# Editing an antibody Fv against a GntR-type helix-turn-helix protein

Target, an HTH gntR-type domain-containing protein: MVPTEGNTVPPRYRYEQIADDLAERIASGEFAPGSKLPSRRELIEHYGVTEPVIDRAMQILRIKGITETLPGVGVFVAE

Starting Fv: VH: EVQLVESGGGLVQPGGSLRLSCAASGLTLSNYYMSWVRQAPGKGLEWVSVFENENIKKNADSVKGRFTISRDNSKNTLYLQMNSLRAEDTAVYYCARGKGSSALDVWGQGTTVTVSS VL: DIQMTQSPSSLSASVGDRVTITCRASQSKYGSRNWYQQKPGKAPKLLIYAASKLESGVPSRFSGSGSGTDFTLTISSLQPEDFAIYYCQEYYFLKSIYTFGPGTKVDIK

Folding the sequences together gives this model.
């Protein structure tokens, strides 16, 4: 993966930064395919943000196909 | 070629201060999570501080309140401000780049801090 | 809080030997497990990340395994350049804490 450098990087919202961070942890194998991600509460605690911020970050990952949500069970890294 | 070069170490008396620098070349620091890790003479590795982003910076309990990690993106340089130094802070200090934030895949050569009367 | 142990603390081995080093975390939830090699006077070098993934440029004789609180580094056939100190490391996601094991010295027998 080639880092983004040498360009002006526009300001990013916290939820975008969090989504990128989680995506990188998934790509590196910290969270393995098919495994359950930390809960919403755990993510709020780790990142020090509010619930809507985490919800927006997770929506980005879901839309990109990086995660899958099983209602009532949790959010999982896509296979 | 990717390089991290630490500097700013030296001999300092207890209670003194030093600022360590980690200059990066071949990578843009703002794209990576960065840590300071130290190693006392003849001892193991001890994580000191991490700069994940502007909102997430953490220190080990042993240095909390005394050390401050910071980054200057225009200079592509990571800093560790060390205040109220103690003899137990004597160590080689390494700057290290995070791989997915959890593993440290690029290390500098280290800079030596000696805290002694 | 989070503490790690490594065993053995040191060992002597011959070229060609199979070496296994074990690391135990006191507790962990959502963490990555990494292994480093350090030779005298040098910075540590990443060998294994995410418990079992081999870092680029690291020989295939190195492998990692384990889950939960226990994980291992194995060198299948020890080479002269493998005599070093080996450290395990865990990142504890919930607290953003990095913890290193105390190290295992591998010496020539």
């Amino acid at each position: 993966m080639v880092p983004t450098e040498g360009n002006t990087v526009p300001p990013r919202y916290r939820y975008e930064q969090i989504a990128d961070d989680l995506a990188e942890r998934i790509a590196s194998g910290e969270f393995a395919p098919g495994s359950k991600l930390p809960s919403r509460r755990e993510l709020i605690e780790h990142y020090g943000v509010t619930e809507p911020v985490i919800d927006r970050a997770m929506q980005i990952l879901r839309i990109k196909g990086i995660t899958e949500t099983l209602p009532g069970v949790g959010v999982f890294v896509a296979e | 070629e990717v390089q991290l070069v630490e500097s700013g170490g030296g001999l300092v008396q207890p209670g003194g201060s030093l600022r360590l620098s980690c200059a990066a070349s071949g990578l843009t620091l703002s794209n990576y999570y960065m840590s300071w890790v130290r190693q006392a003479p003849g001892k193991g590795l001890e994580w000191v501080s991490v700069f994940e982003n502007e909102n997430i910076k953490k220190n080990a309990d042993s240095v909390k309140g005394r050390f401050t990690i910071s980054r200057d993106n225009s200079k592509n340089t990571l800093y560790l401000q060390m205040n109220s130094l103690r003899a137990e802070d004597t160590a080689v200090y390494y700057c290290a780049r995070g791989k997915g934030s959890s593993a440290l895949d690029v290390w500098g050569q280290g800079t030596t801090v000696t805290v002694s009367s | 809080d989070i503490q790690m142990t490594q065993s053995p603390s040191s060992l002597s081995a011959s070229v060609g030997d199979r070496v296994t080093i074990t690391c135990r975390a006191s507790q962990s939830k959502y963490g990555s497990r990494n292994w480093y090699q350090q030779k005298p006077g040098k910075a540590p070098k990443l060998l294994i990340y995410a418990a079992s993934k081999l870092e680029s440029g690291v020989p295939s004789r190195f492998s990692g395994s384990g889950s939960g609180t226990d994980f291992t580094l194995t060198i299948s056939s020890l080479q002269p350049e493998d005599f070093a100190i080996y450290y395990c490391q865990e990142y504890y996601f919930l607290k953003s804490i990095y913890t290193f094991g105390p190290g295992t010295k591998v010496d020539i027998k």

The site spans the target's helical residues Arg14, Asp21, Glu24, Arg25, Ser28, Glu42, Leu43, His46 and Tyr47, with loops carrying Glu30, Phe31, Leu37 and Pro38. Numbering is sequential along each chain.

Every structure and outcome here is computed, and none has been confirmed by experiment. Each mutant is built on and compared with the reference, the best design so far.

## Light-chain Tyr30His/Ser32Phe

Suppose both edits are present. Does the Fv become a poorer binder?

Prediction: Yes, far poorer. In the reference, Tyr30 rests against target Phe31, Leu37 and Pro38 and hydrogen-bonds to Glu42, while Ser32 touches target Glu30. The mutant cannot be placed reliably. Histidine may cover the hydrophobic patch poorly, or phenylalanine may crowd its neighbours.

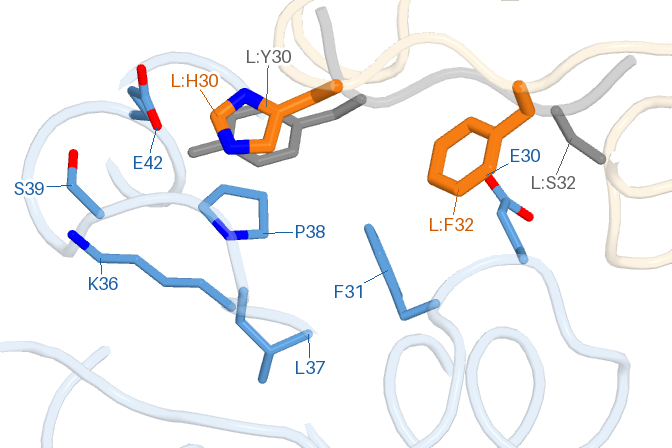
Light-chain Tyr30His/Ser32Phe near target Glu30, Phe31, Pro38 and Glu42, with old side chains gray, new ones orange and target residues blue. Dashes in these pictures mark polar contacts in a single prediction; the description keeps to bonds found in a majority of the models.

## Heavy-chain Thr28Val/Ile56Leu

Do these edits leave the target bound more firmly?

Prediction: No, about as firmly. Position 28 makes no lasting contact either way, and leucine meets target Tyr47 as its isomer did. Heavy-chain Glu52 loses its salt bridge to target Arg25 without evident net cost. The reference stays.

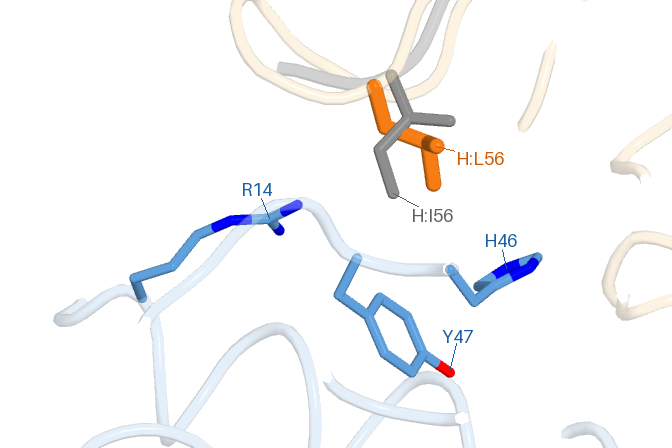
Heavy-chain Ile56Leu near target His46 and Tyr47.

## Heavy-chain Tyr32Lys with light-chain Phe93Ile

Would this pair make the binder better?

Prediction: Probably not; it looks far worse. Tyr32 only grazes target Pro3, but Phe93 nestles among target Arg25, Phe31, Pro38, Leu43, His46 and Tyr47. No dependable binding geometry emerges. Losing the ring from this pocket is the likelier cause, though neither edit is tested alone.

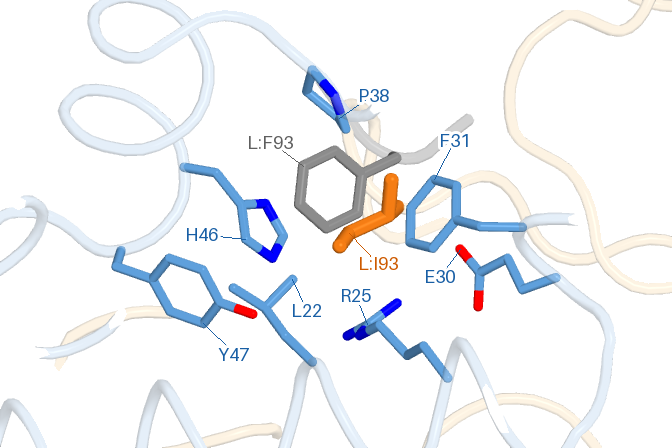
Light-chain Phe93Ile among target Arg25, Phe31, Pro38, His46 and Tyr47.

## Heavy-chain Ala103Tyr with light-chain Arg33Tyr

Does this mutant show enhanced affinity over the reference?

Prediction: Yes, enhanced. Tyr103 reaches target Ser28, which alanine does not, while light-chain position 33 stays out of steady contact. Heavy-chain Tyr33 and Glu52 gain hydrogen bonds to target Arg25 and His46 respectively, although some packing elsewhere is lost. Either edit could be responsible, and both enter the reference.

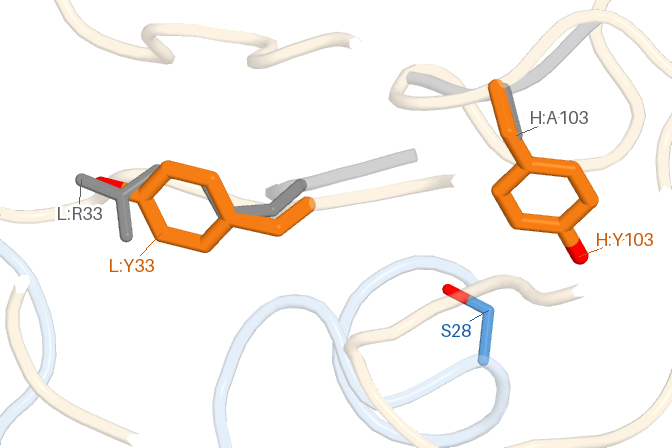
Heavy-chain Ala103Tyr and light-chain Arg33Tyr, with target Ser28.

## Heavy-chain Tyr33Lys with light-chain Tyr91His/Ser96Thr

I'm deciding whether to order this mutant. Does it bind better or worse?

Prediction: Better. Lys33 trades tyrosine's hydrogen bonds and packing with target Asp21 and Arg25 for a salt bridge to Asp21. His91 gives up a hydrogen bond to Arg25, and position 96 still just brushes target His46. Charge pairing may outweigh the lost bonds, but the edits are not separated. All three carry forward.

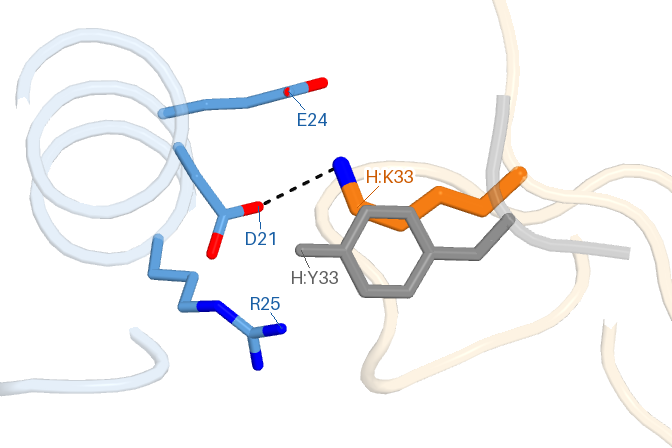
Heavy-chain Tyr33Lys beside target Asp21, Glu24 and Arg25.

## Heavy-chain Ser101Ala/Leu104Phe

Suppose these two edits are made. Is the result a poorer binder?

Prediction: No, a better one. Alanine gives up serine's hydrogen bond to target Arg25, and neither residue at 104 steadily touches the target, so the contacts do not explain the gain. This mutant becomes the reference.

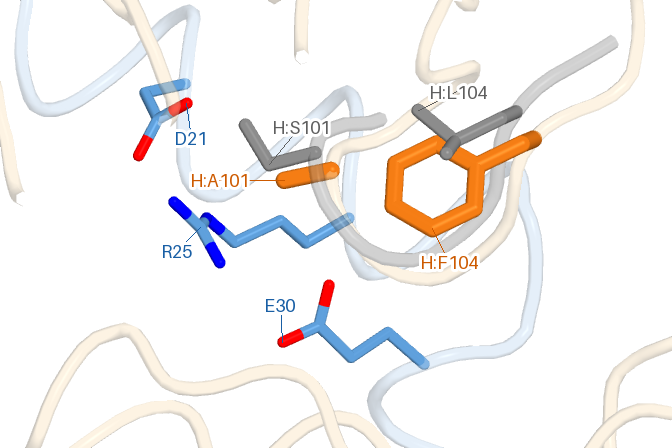
Heavy-chain Ser101Ala/Leu104Phe, with target Asp21, Arg25 and Glu30.

## Light-chain Gly31Ser

I'm curious: does this edit leave the target held more firmly?

Prediction: Yes, more firmly. Neither residue makes steady contact, yet light-chain Tyr30 shifts its hydrogen bond from target Glu42 to the Leu37 backbone. Light-chain Leu94 gains a backbone hydrogen bond to target His46, while light-chain Lys29 loses its Glu42 salt bridge. Serine, less flexible than glycine, may reshape the loop. It joins the reference.

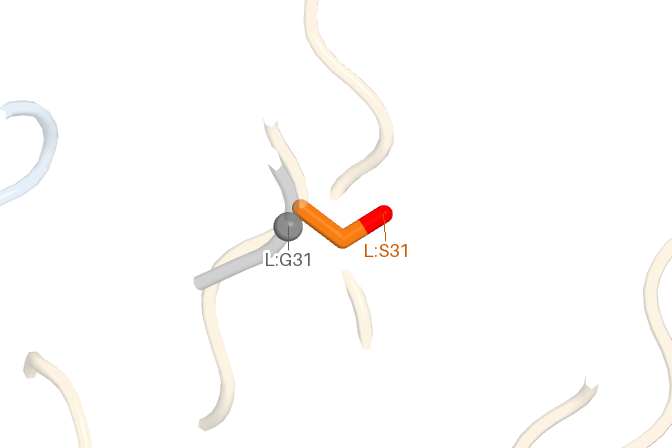
Light-chain Gly31Ser, with no target residue close enough to draw.

## Heavy-chain Gly98Ala/Gly100Lys

Would these edits improve the binder?

Prediction: Probably not; it looks worse. Ala98 makes no steady contact, and Lys100 lies against target Glu24 and Ser28, which glycine only skims. However, heavy-chain Lys33 loses a salt bridge to Glu24, and light-chain His91 loses a hydrogen bond to target Glu30, both present in the current reference. Replacing the glycines may distort CDR-H3.

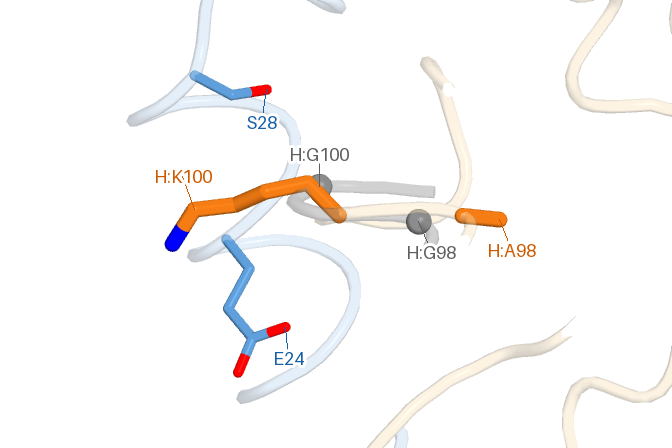
Heavy-chain Gly98Ala/Gly100Lys, with target Glu24 and Ser28.

## Heavy-chain Lys33Leu with light-chain Leu94Tyr

Is this mutant's affinity enhanced over the reference?

Prediction: No, greatly diminished. Leucine cannot replace Lys33's salt bridges to target Asp21 and Glu24, and tyrosine adds bulk where Leu94 fits against target Pro38 and Glu42. The modelled complex is too uncertain to show new contacts, and either edit could be at fault.

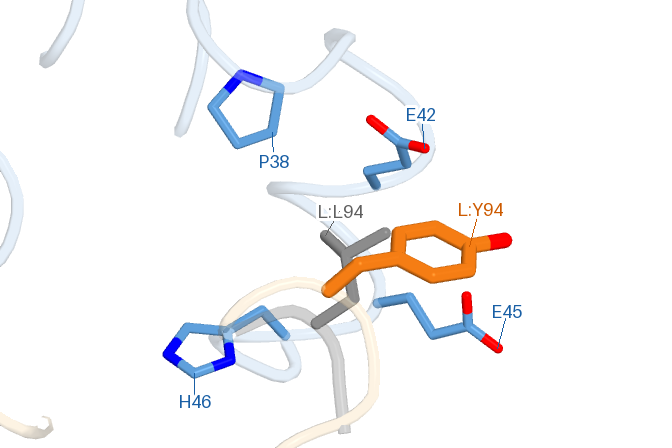
Light-chain Leu94Tyr near target Pro38, Glu42 and His46.

## Heavy-chain Gly100Arg with light-chain Phe93Tyr

Before I order this mutant, does it bind better or worse than the reference?

Prediction: Far worse. Arginine puts a long charged side chain where glycine passes close to target Glu24 and Arg25. Tyrosine adds a hydroxyl that may not suit Phe93's largely hydrophobic pocket. With no trustworthy arrangement of the complex, both explanations remain open.

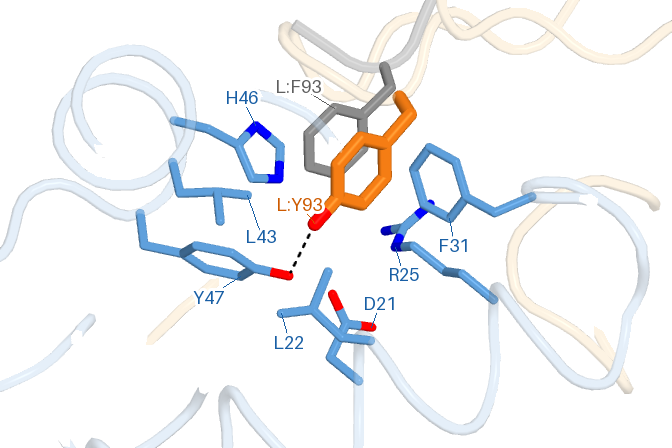
Light-chain Phe93Tyr among target Leu22, Phe31, Leu43 and Tyr47.

## Heavy-chain Ser102Ala

Suppose alanine is present here. Does binding become poorer?

Prediction: No, it is about as good as before. Both residues sit against target Glu30, so the hydroxyl appears dispensable. The reference keeps serine.

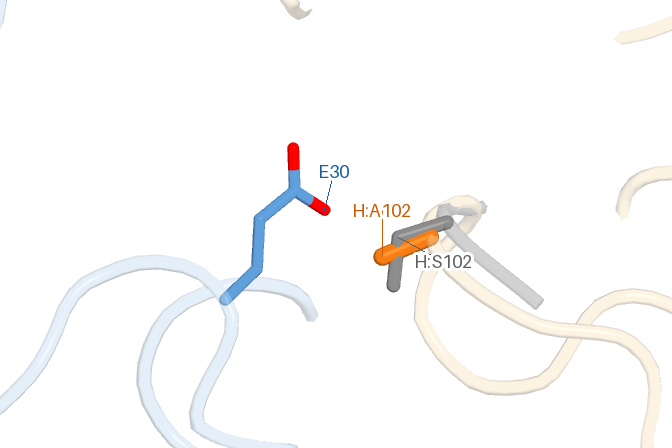
Heavy-chain Ser102Ala beside target Glu30.

## Heavy-chain Asn55Arg/Ser102Ala

Is the target bound more firmly with this pair?

Prediction: No, just as firmly. Ala102 again touches target Glu30. Arg55 keeps asparagine's contact with target Arg14 while bringing two positive charges together. Since Ser102Ala alone is neutral, this seems tolerated, perhaps because solvent screens the charges. Neither edit is kept.

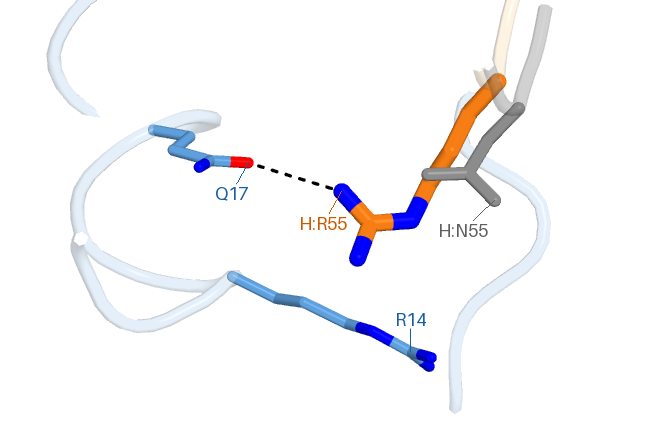
Heavy-chain Asn55Arg near target Arg14 and Gln17.

## Heavy-chain Ile56Thr with light-chain Leu94Tyr

Would this combination make a better binder?

Prediction: Probably not; it looks much worse. The smaller, polar Thr56 loses most of isoleucine's contact with target Tyr47. Tyr94 still touches target Glu42 but loses Pro38 and the backbone hydrogen bond to His46. New hydrogen bonds from heavy-chain Glu52 and Lys58 do not compensate. Both Leu94Tyr mutants fare badly, which implicates that edit without isolating it.

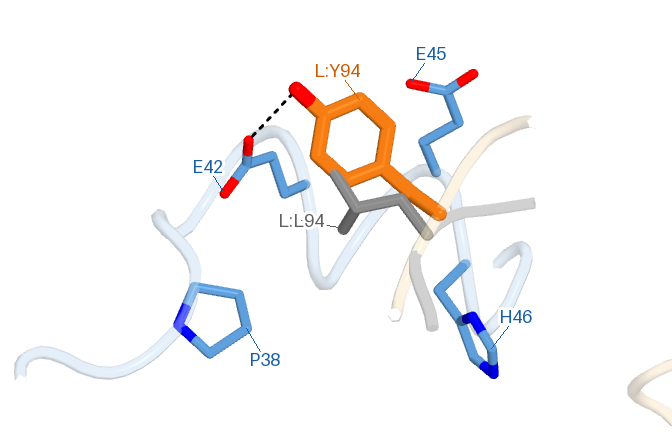
Light-chain Leu94Tyr beside target Pro38, Glu42, Glu45 and His46.

## Heavy-chain Ala101Ser with light-chain His91Tyr

Does this mutant have enhanced affinity?

Prediction: No, diminished. Ser101 only brushes target Arg25, against which alanine now rests. Tyr91 hydrogen-bonds to Arg25, replacing histidine's bond to target Glu30, and light-chain Leu94 loses its backbone bond to target His46. Restoring these starting residues may shift the fit in their altered surroundings. The reference stands.

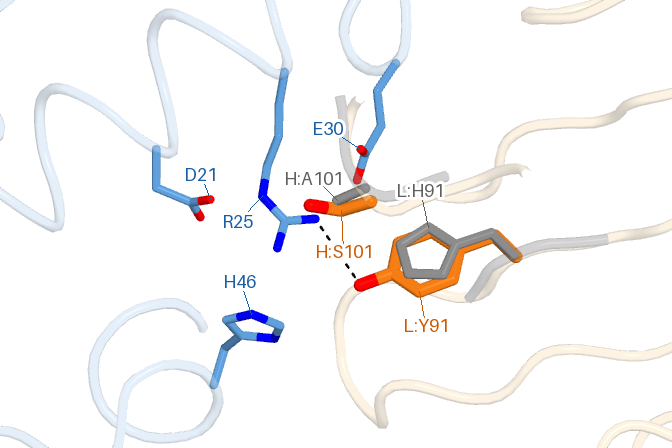
Light-chain His91Tyr and heavy-chain Ala101Ser, with target Arg25, Glu30 and His46.

## Heavy-chain Tyr103Gly with light-chain Tyr30Leu

I'm considering ordering this one. Does binding improve or drop?

Prediction: It drops sharply. Tyr103 by now only grazes target Ser28, whereas Tyr30 covers target Phe31, Leu37 and Pro38 and bonds to the Leu37 backbone. The mutant finds no convincing placement. Leucine lacks both ring and hydroxyl, and glycine may also loosen CDR-H3.

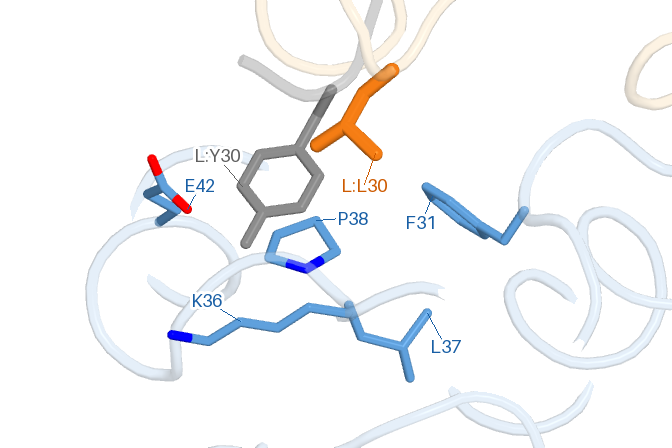
Light-chain Tyr30Leu near target Phe31, Leu37 and Pro38.

## Heavy-chain Glu52Asp with light-chain Ser32Asn/Tyr49Arg

Suppose all three are present. Is this a poorer binder?

Prediction: Yes, a poorer one. Asp52 retains the salt bridge to target Arg25, and Asn32 still touches target Glu30. Framework Arg49 even gains a hydrogen bond to the backbone of target Ser28, which tyrosine scarcely reaches. These contacts leave the decline unexplained, and the edits are dropped.

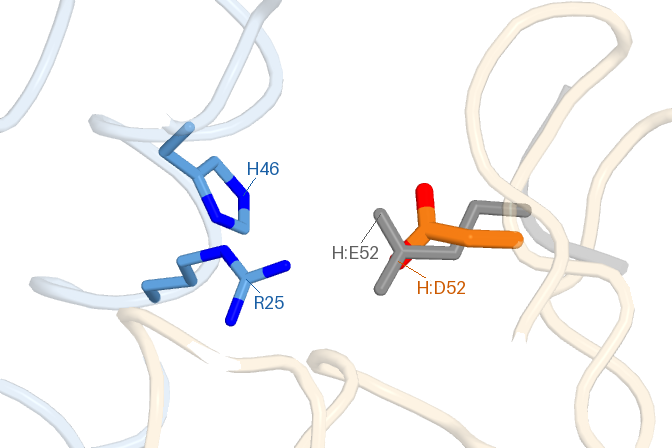
Heavy-chain Glu52Asp near target Arg25 and His46.

## Heavy-chain Met34Ser/Ala101Ser

I'd like to know whether these edits leave the target bound more firmly. Do they?

Prediction: Yes, more firmly. Ser101 keeps alanine's contact with target Arg25 and hydrogen-bonds to target Glu24 through both side chain and backbone, while heavy-chain Lys33 loses its Glu24 salt bridge. Position 34 makes no steady contact. Ala101Ser also appears in a weaker mutant above, so its value may depend on its surroundings, possibly including Ser34. Both edits enter the reference.

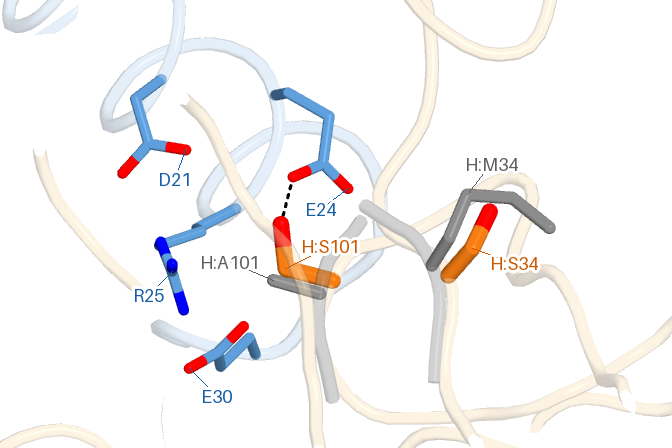
Heavy-chain Met34Ser/Ala101Ser, with target Asp21, Glu24 and Arg25.

## Heavy-chain Ser101His

Would histidine here make the binder better?

Prediction: Probably not; it looks far worse. His101 hydrogen-bonds to target Asp21, Glu24 and Arg25, but serine's backbone bond to Glu24 disappears, as does heavy-chain Lys33's salt bridge to Asp21. The larger ring may compete with lysine for that acid. The reference is unchanged.

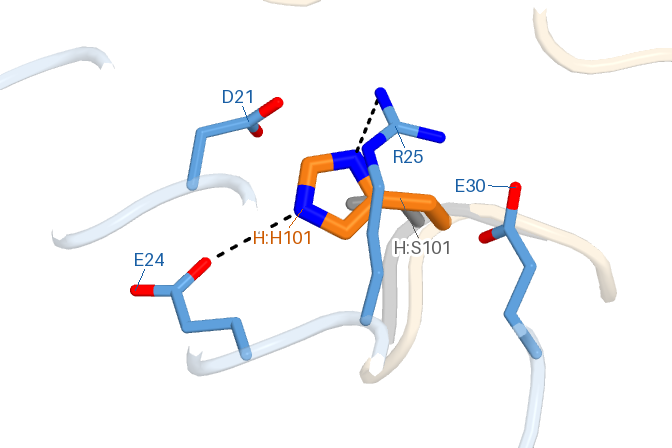
Heavy-chain Ser101His among target Asp21, Glu24 and Arg25.

## The resulting design

The best design is the Met34Ser/Ala101Ser mutant, predicted to bind far better than the start, with a confidently modelled interface. It carries heavy-chain Tyr33Lys/Met34Ser/Ala103Tyr/Leu104Phe and light-chain Gly31Ser/Arg33Tyr/Tyr91His/Ser96Thr, with heavy-chain position 101 back at serine.

Final Fv: VH: EVQLVESGGGLVQPGGSLRLSCAASGLTLSNYKSSWVRQAPGKGLEWVSVFENENIKKNADSVKGRFTISRDNSKNTLYLQMNSLRAEDTAVYYCARGKGSSYFDVWGQGTTVTVSS VL: DIQMTQSPSSLSASVGDRVTITCRASQSKYSSYNWYQQKPGKAPKLLIYAASKLESGVPSRFSGSGSGTDFTLTISSLQPEDFAIYYCQEHYFLKTIYTFGPGTKVDIK

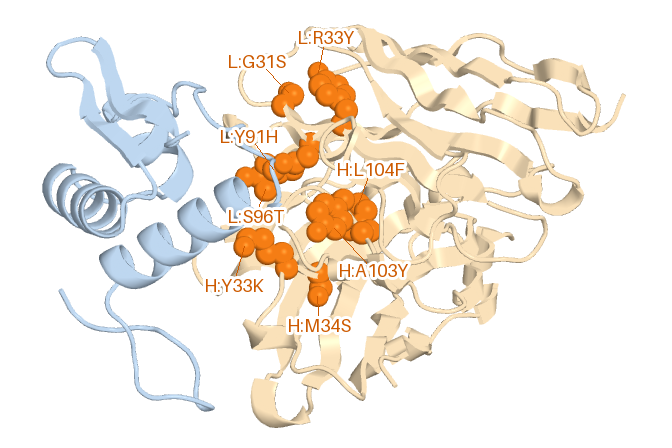
The whole final complex, with the target pale blue, the binder pale orange and side chains that differ from the start as orange spheres.

## What the target wants

On the light chain, the predictions favor Phe93 in the pocket lined by target Phe31, Leu43 and Tyr47, with Tyr30 and Leu94 flanking target Pro38. Every mutant altering one of these three fares far worse, although each carries another edit. Light-chain His91 supplies a hydrogen bond to target Glu30.

On the heavy chain, they favor complementary charges, with Lys33 facing target Asp21 and Glu52 facing Arg25. Position 56 suits isoleucine or leucine against target Tyr47. Position 101 needs a small side chain, here serine bonding to target Glu24, while 55 and 102 tolerate the substitutions tried.

The predictions argue against bulk at heavy-chain 101 and, less directly, against long basic residues at heavy-chain 100 or tyrosine at light-chain 94. Extra hydrogen bonds alone are a poor guide, and residues that do not touch the target, such as light-chain Ser31, can still improve predicted binding.